# Design review: a minibinder for an Apea-like HEPN domain-containing protein

The target was an Apea-like HEPN domain-containing protein from Gammaproteobacteria.

Target sequence: MVSKSKKTLPYFKVNGNTISVQLDTSTLFNNSQELTASPIDIYINRNKYFLMKLGLIERSGIITNHDSNDIDIYNLFLLGLVSNVESYFRRVIREIILVDQTSYHKCLEQSLTYAAAIHHTNELLPEALLEHCSFISFENIKSTVNTFTGLSFGGQSIEQTEVRKSIFLFEQLCQLRHCIVHRAGLLGSKNAIKLGLDTHKSFFEKPICLDLNFLQEASTICLNCVKSFNTFAFNTLIDRYIENNKRNIIWNYTIDKKWFSKYYRLFTSEEINRDLVSQGENVYNAKKIYDLLRAYHR

Starting binder sequence: MDPEFRRILRRADRTFRRIVRELKRNGTLSPEVKREFYRAFEEFLEYLDRNPGVISEDQPWLFWQFYQFNVIVR

Predicted starting complex, target first:
Amino acid sequence: MVSKSKKTLPYFKVNGNTISVQLDTSTLFNNSQELTASPIDIYINRNKYFLMKLGLIERSGIITNHDSNDIDIYNLFLLGLVSNVESYFRRVIREIILVDQTSYHKCLEQSLTYAAAIHHTNELLPEALLEHCSFISFENIKSTVNTFTGLSFGGQSIEQTEVRKSIFLFEQLCQLRHCIVHRAGLLGSKNAIKLGLDTHKSFFEKPICLDLNFLQEASTICLNCVKSFNTFAFNTLIDRYIENNKRNIIWNYTIDKKWFSKYYRLFTSEEINRDLVSQGENVYNAKKIYDLLRAYHR
Amino acid sequence: MDPEFRRILRRADRTFRRIVRELKRNGTLSPEVKREFYRAFEEFLEYLDRNPGVISEDQPWLFWQFYQFNVIVR
């Protein structure tokens, strides 16, 4: 091989010169307060505004799934749906750590960065513990939930079966998310294996193509994942509290609501209650839920 | 609240209750109930076309309801 020239000429800029830009990210944050709603209500509130925008944009004809230039816009909506579920899990686990003594003690063994230890306020410190956690697979969700709360859903109960079933469907959406984020929306072989190789092997390196009907179904899959876990966590944390404190529980609402209200407020949903009223279903307040709980455990 | 939107909410609520009732009773939806659902949904969408400056939480909530039910109805 002939010695390579040491000439650094030419440095061709085939796309022209860059434009000088200055970025100050310190101007991109605000001090608005966090919502004071349950984790599931924060989830539902974000989703309903998000889905209204999707519906209005598509109705206007500005985007259509018949235009290959719009495929990426539909993909962004799927990313938003999945991201909102991840945010729910972060928030619900944080709130469980703040409310549930057993979960608090499990977190005492966890590590923080030095910056987090110095600069987070005490009530936000659980956020620092969760910063590096992932919620984009069945195993991520199972492992993280168990690490920080001691909850597990591998048993045979109807509730635990519903949790696993709904997280499994959510994990299917996470395979599509992976393709969008890491593969420019093209199907990879690892994702095809997780989705079902026999039915997907003809689509290697083919683009995802979503529509509004699928995104509505994806929203339902996401909501089912959140609802099933929310119900499971409420019931399981309550049962665990009762088992750990059964000598000290006297089953009087006025006294017991000191601990019961903490769990109830964490998991109750004003948004779901509104849905139930609209559907003609019963809505139970804290006292009624407590009375049912007492009847079950006494 | 705008009287027209109040009528749209009431019509939607009646439709949702009827869907829930028929699913509990029969396990399926009649073509008449499906047509009623889509008429209510279209009335709401036409209202939003005429009233693009939406500030009420009731509008995102109603979108949310129609979208959830649409998975079942279609």

All structures and binding outcomes here were predicted from modelled complexes, and none was measured.

## Round 1: Leu48 and Phe69

Leucine 48 to tyrosine with phenylalanine 69 to glutamine, against the starting design as reference: a large predicted binding advantage to the reference. Leu48 in helix 2 had rested against target Leu56, and Phe69 in helix 3 against target Gln279. The variant could not be placed reliably on the target. Added bulk at 48 or the missing ring at 69 may have been responsible.

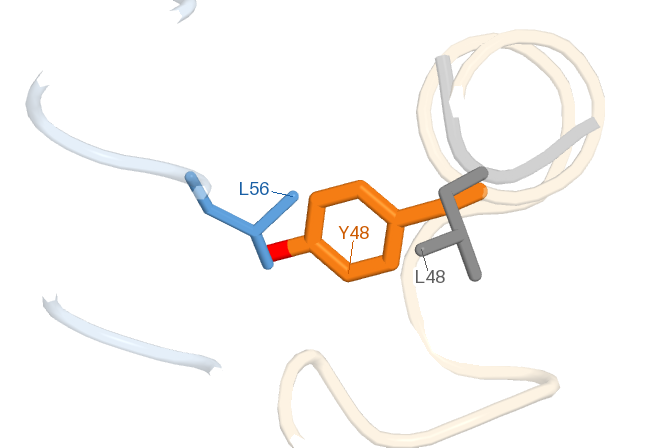
Leucine 48 to tyrosine, overlaid on the reference pose, with the old side chain gray, the new one orange and target Leu56 blue. Dashes in these pictures mark polar contacts in a single prediction; the text follows the consensus of the predictions, so the two can differ.

## Round 2: Glu57

With glutamate 57 to tryptophan, the binder's predicted hold on the target loosened. Glu57 in helix 3 lay near target Glu271, so removing its negative charge might have been expected to help. The variant had no dependable pose, however, and the contacts did not explain the loss. Glu57 stayed.

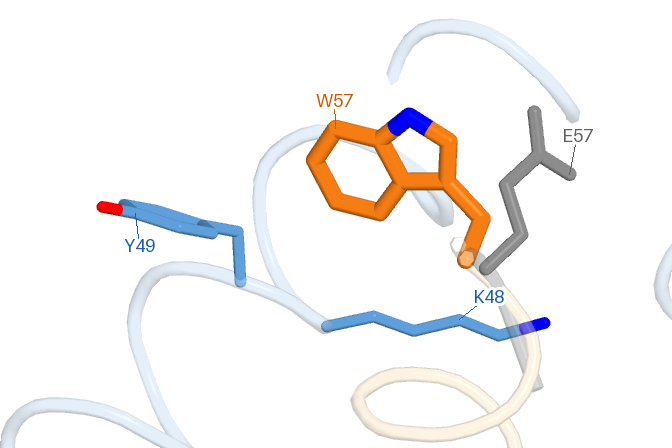
Glutamate 57 to tryptophan, with target Lys48 and Tyr49.

## Round 3: Trp64 and Tyr67

Tryptophan 64 to valine and tyrosine 67 to valine were computed together against the reference, and the outcome was strongly negative for binding. From helix 3, Trp64 had nestled among target Ile44, Asn47, Lys48, Leu51 and Leu223. Tyr67 had met target Leu51, Leu212 and Gln216 and hydrogen-bonded to the backbone of Gly55. No convincing complex emerged, probably because valines were too short to cover this largely nonpolar surface.

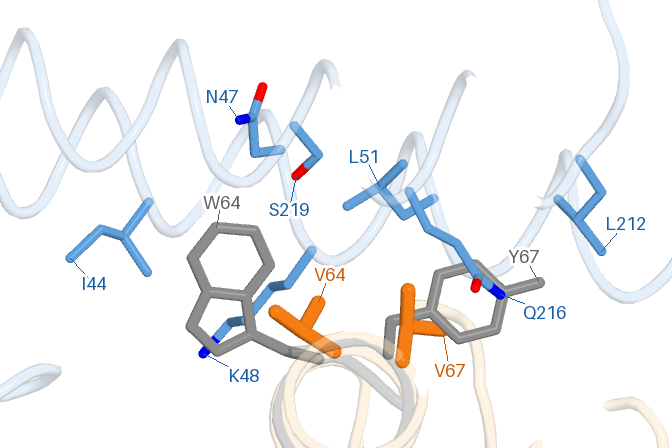
Tryptophan 64 and tyrosine 67 to valine, overlaid on the reference pose near target Ile44, Leu51, Leu212 and Gln216.

## Round 4: Gln65

Given glutamine 65 to glutamate, the variant was expected to fall far short of the reference in binding. Gln65 in helix 3 had lain against target Asp275 and hydrogen-bonded to it. Glutamate has nearly the same shape but replaces a hydrogen-bond donor with a negative charge. Repulsion from Asp275 was the likely cause, although the variant's placement was too uncertain to show it.

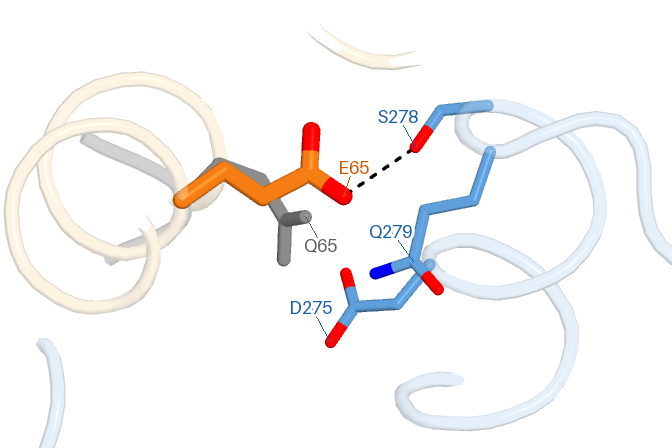
Glutamine 65 to glutamate, with target Asp275, Ser278 and Gln279.

## Round 5: Pro60

The model estimated that proline 60 to valine boosted binding. Val60, early in helix 3, touched target Lys48, Tyr49 and Met52, just as proline had. Elsewhere, binder Ile55 gained contact with target Leu56 as binder Leu48 drew away from it, Tyr67 left target Leu212, and Arg74 lost its hydrogen bond to target Gln216. Valine may have let the helix settle more favorably while preserving nonpolar contact. This variant became the reference.

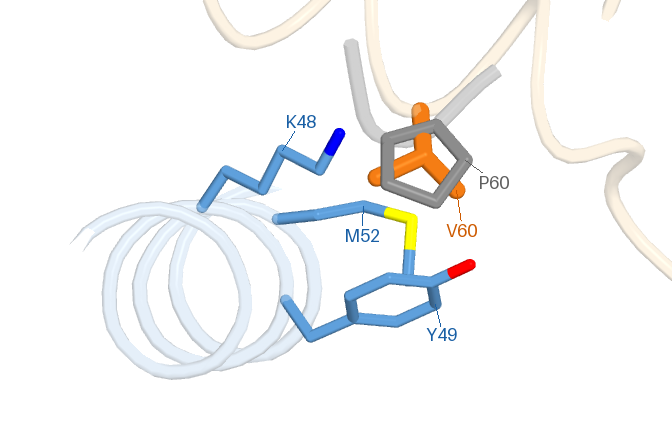
Proline 60 to valine, with target Lys48, Tyr49 and Met52.

## Round 6: Asp49 and Gln68

Aspartate 49 to glutamine with glutamine 68 to lysine, against the new reference: the predicted advantage went to the reference. In helix 2, the salt bridge from Asp49 to target Arg59 gave way to a glancing contact. In helix 3, Lys68 formed a salt bridge with target Asp275, which glutamine had only grazed. The new ion pair apparently failed to repay the lost one, though neither swap was tested alone.

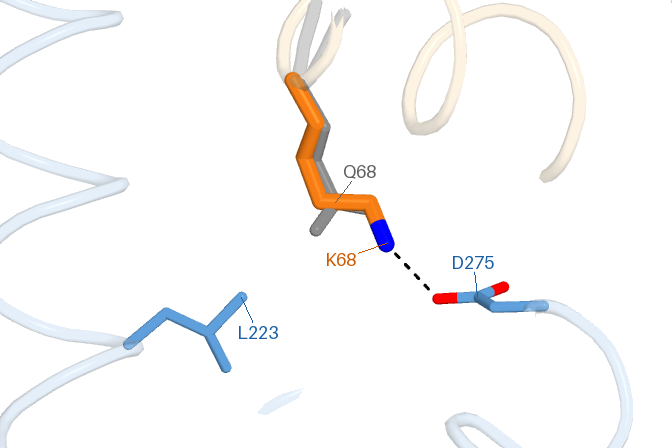
Glutamine 68 to lysine, with target Leu223 and Asp275.

## Round 7: Val33

With valine 33 to threonine, the modelled grip on the target weakened greatly. Neither residue at this helix 2 position made lasting contact with the target, so the interface offered no explanation. Replacing a methyl group with a hydroxyl may have disturbed the binder's own packing. Val33 was retained.

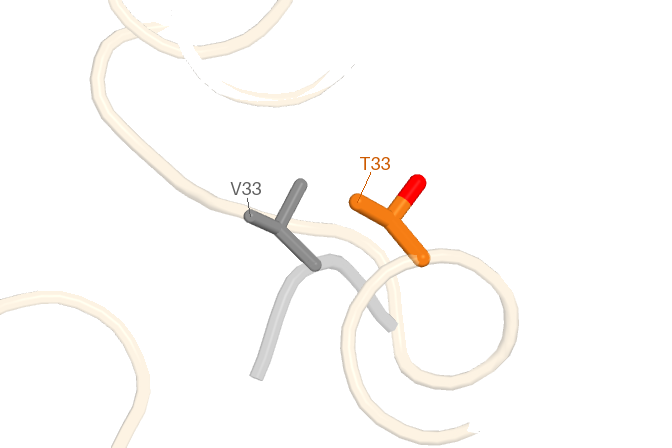
Valine 33 to threonine, with no target residue near enough to draw.

## Round 8: Tyr67

Tyrosine 67 to lysine, computed against the reference, came out strongly negative for binding. The ring had lain against target Leu51 and Gln216, and without it the binder found no reliable position. Together with round 3, this suggested that the site needed a broad ring, which neither a short branched side chain nor a flexible charged one could replace.

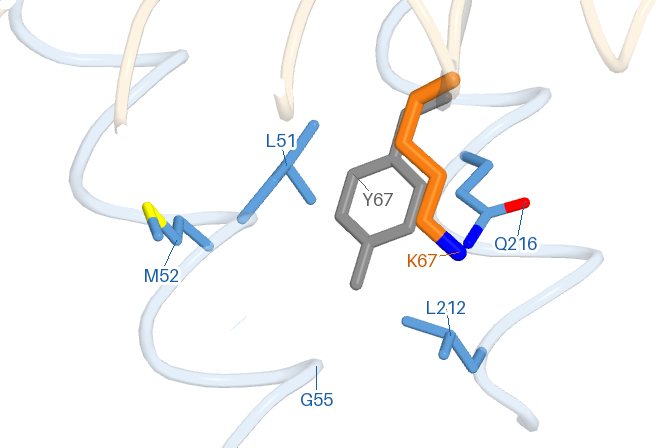
Tyrosine 67 to lysine, with target Leu51, Gly55, Leu212 and Gln216.

## Round 9: Val20 and Arg74

Given valine 20 to alanine and arginine 74 to leucine, the variant was expected to bind far less well than the reference. Val20 in helix 1 had touched target Gln279. The terminal Arg74 had lain along target Asn213 and Glu217, forming a salt bridge with the latter. The variant's pose was unresolved. Losing that charge pair was a plausible cause, but the smaller side chain at 20 could also have contributed.

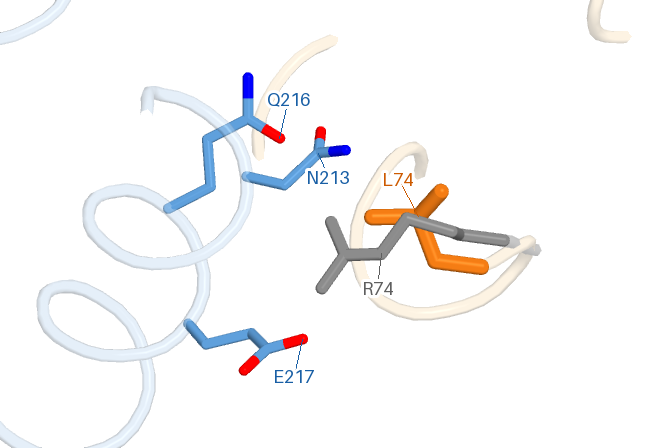
Arginine 74 to leucine, overlaid on the reference pose beside target Asn213, Gln216 and Glu217.

## Round 10: Lys24 and Gln68

The model estimated that lysine 24 to arginine with glutamine 68 to arginine left binding about the same. Arg24 in helix 1 preserved the salt bridge to target Glu281. Arg68 reached target Leu223 and paired with Asp275, but also approached the target's positive Lys227. Attraction and repulsion may have cancelled. Neither swap was carried forward.

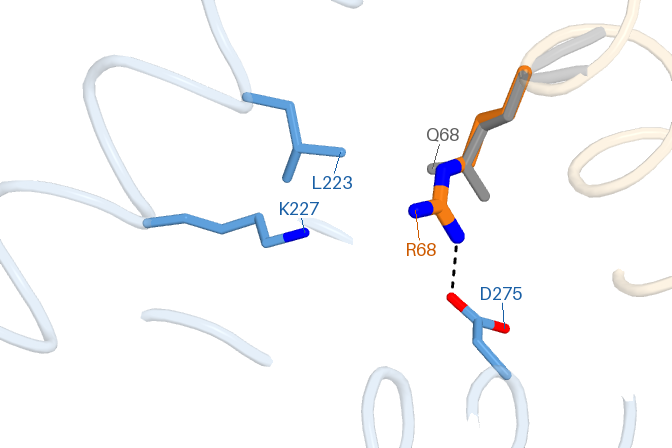
Glutamine 68 to arginine, with target Leu223, Lys227 and Asp275.

## Round 11: Phe63 and Phe69

Phenylalanine 63 to proline with phenylalanine 69 to isoleucine, against the reference: a wide predicted margin for the reference. Phe63 had covered target Met52 and Leu56, while Phe69 had met target Gln279. The variant yielded no trustworthy complex. Proline lacks the backbone hydrogen-bond donor a helix relies on and may have distorted helix 3, but its effect could not be separated from the swap at 69.

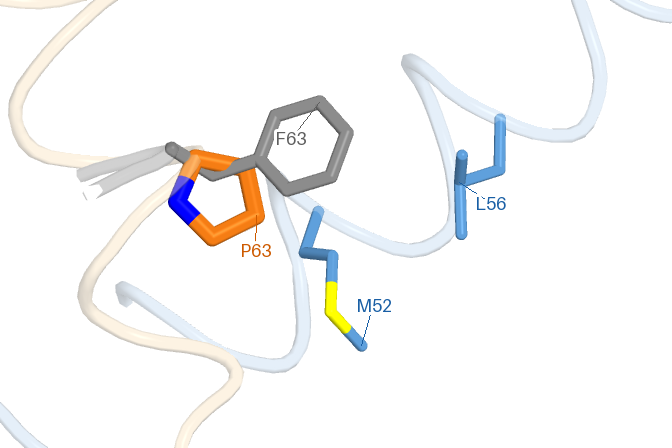
Phenylalanine 63 to proline, overlaid on the reference pose beside target Met52 and Leu56.

## Round 12: Phe63

With phenylalanine 63 to tyrosine, the predicted hold slackened. Tyr63 kept target Met52 but lost Leu56. Binder Ile55 also lost target Leu56, Trp64 lost target Asn47, and Asp13 lost its hydrogen bond to target Ser278, although Arg74 regained one to target Gln216. The added hydroxyl may have made the side chain too long, shifting the binder. The reference stood.

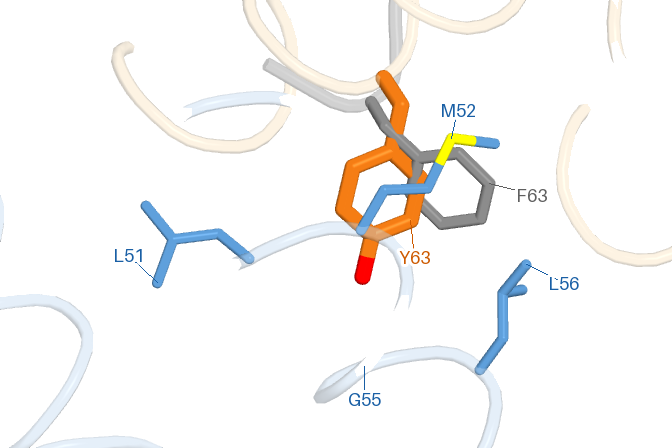
Phenylalanine 63 to tyrosine, with target Leu51, Met52, Gly55 and Leu56.

## Round 13: Asp13 and Arg17

Aspartate 13 to valine and arginine 17 to lysine were computed together, and the outcome was positive for binding. In helix 1, Val13 leaned on target Ser278, to which aspartate had hydrogen-bonded. Lys17 gave up arginine's hydrogen bonds to the backbone of target Val277 and Ser278, and lay along Ser278, Gln279 and Gly280. Close fit seemed to matter more than hydrogen bonding at this helix end on the target. Both swaps entered the reference, with their separate contributions unknown.

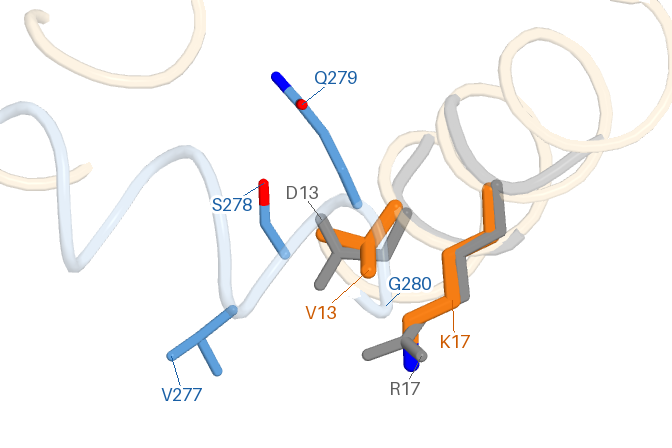
Aspartate 13 to valine and arginine 17 to lysine, with target Val277 through Gly280.

## Round 14: Leu48 and Ile55

Given leucine 48 to isoleucine and isoleucine 55 to valine, the variant was expected to roughly equal the reference in binding. Position 48 only brushed target Leu56 either way. In the loop before helix 3, the shorter Val55 kept target Met52 but no longer reached Leu56. This region appeared to tolerate small nonpolar changes, and neither swap was adopted.

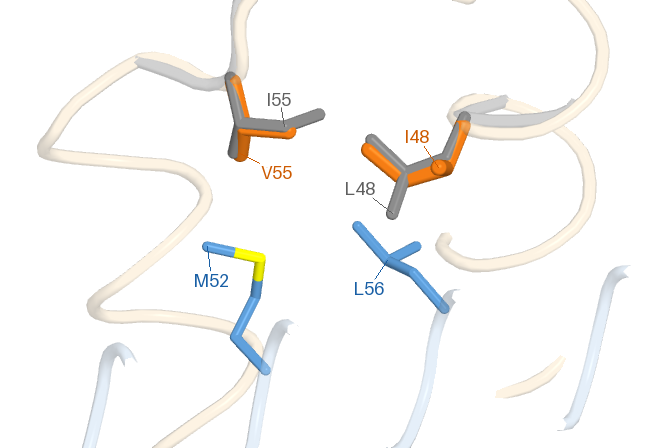
Leucine 48 to isoleucine and isoleucine 55 to valine, with target Met52 and Leu56.

## Round 15: Val13 and Lys24

The model estimated that valine 13 to tyrosine with lysine 24 to aspartate diminished binding. Tyr13 still contacted target Ser278, whereas Asp24 turned the salt bridge with target Glu281 into a meeting of negative charges. That reversal was the likelier cause, although a cost from tyrosine's bulk could not be excluded. Both swaps were dropped.

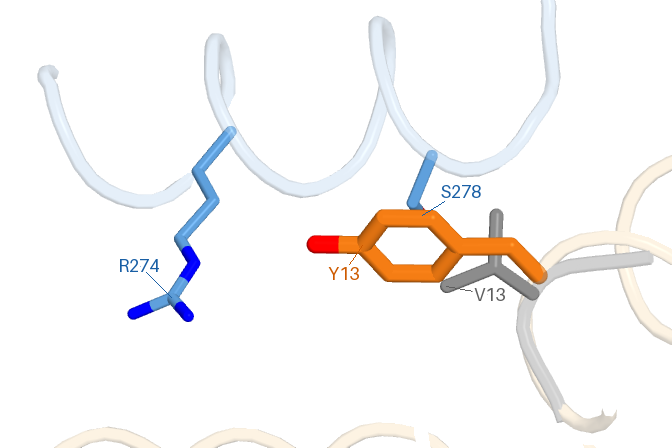
Valine 13 to tyrosine, with target Arg274 and Ser278.

## Round 16: Phe63

Phenylalanine 63 to asparagine, against the reference: the predicted advantage went to the variant. Asn63 kept target Met52 and let go of Leu56, while binder Leu48 gained contact with target Met52. Tyrosine had also lost Leu56 and fared worse, so that contact alone could not explain either result. A smaller side chain that, unlike proline, left the backbone intact may have let neighboring residues fit better. The swap was kept.

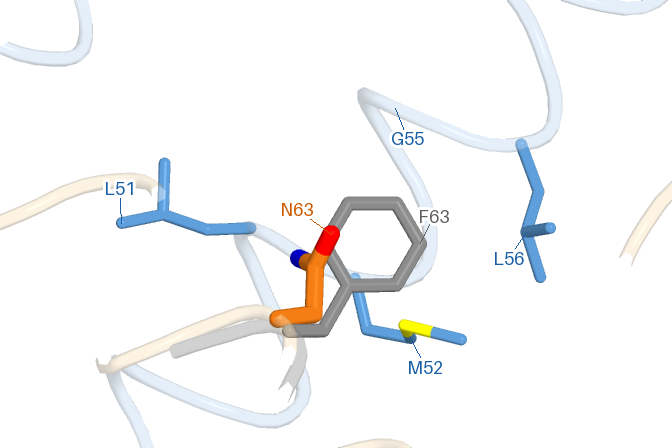
Phenylalanine 63 to asparagine, with target Leu51, Met52, Gly55 and Leu56.

## The final design and what the predictions favored

The best design came from round 16 and carried Val13, Lys17, Val60 and Asn63. It was predicted to bind far better than the starting design, with a confidently modelled interface.

Final binder sequence: MDPEFRRILRRAVRTFKRIVRELKRNGTLSPEVKREFYRAFEEFLEYLDRNPGVISEDQVWLNWQFYQFNVIVR

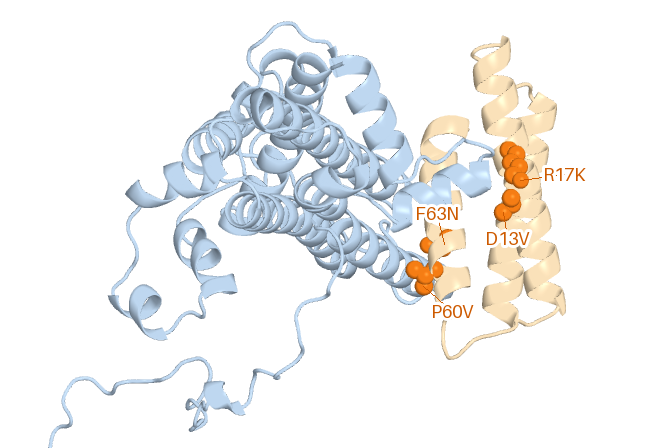
The final complex, with the target pale blue, the binder pale orange and side chains that differ from the start as orange spheres.

Binder helix 3 carried most of the interface. The predictions favored large aromatics at 64 and 67 against the surface around target Leu51, and a neutral hydrogen-bond donor at 65 facing target Asp275. Beside target Met52, they preferred valine at 60 and the compact asparagine at 63. On helix 1, they favored Val13 and Lys17 together near target Ser278.

Around this center, the favored designs matched charges: Asp49 faced target Arg59, a basic residue at 24 faced target Glu281, and Arg74 faced target Glu217. Support for these, and for Val20 and Phe69 against target Gln279, came only from paired swaps. Binder Glu42, Asp58, Trp61, Asn70 and Val71 also made contacts but were never varied.

The predictions argued against acids at 65 and probably 24, against removing the rings at 64 and 67, and against tyrosine or probably proline at 63. They also disfavored tryptophan at 57 and threonine at 33, even though position 33 had no steady contact with the target.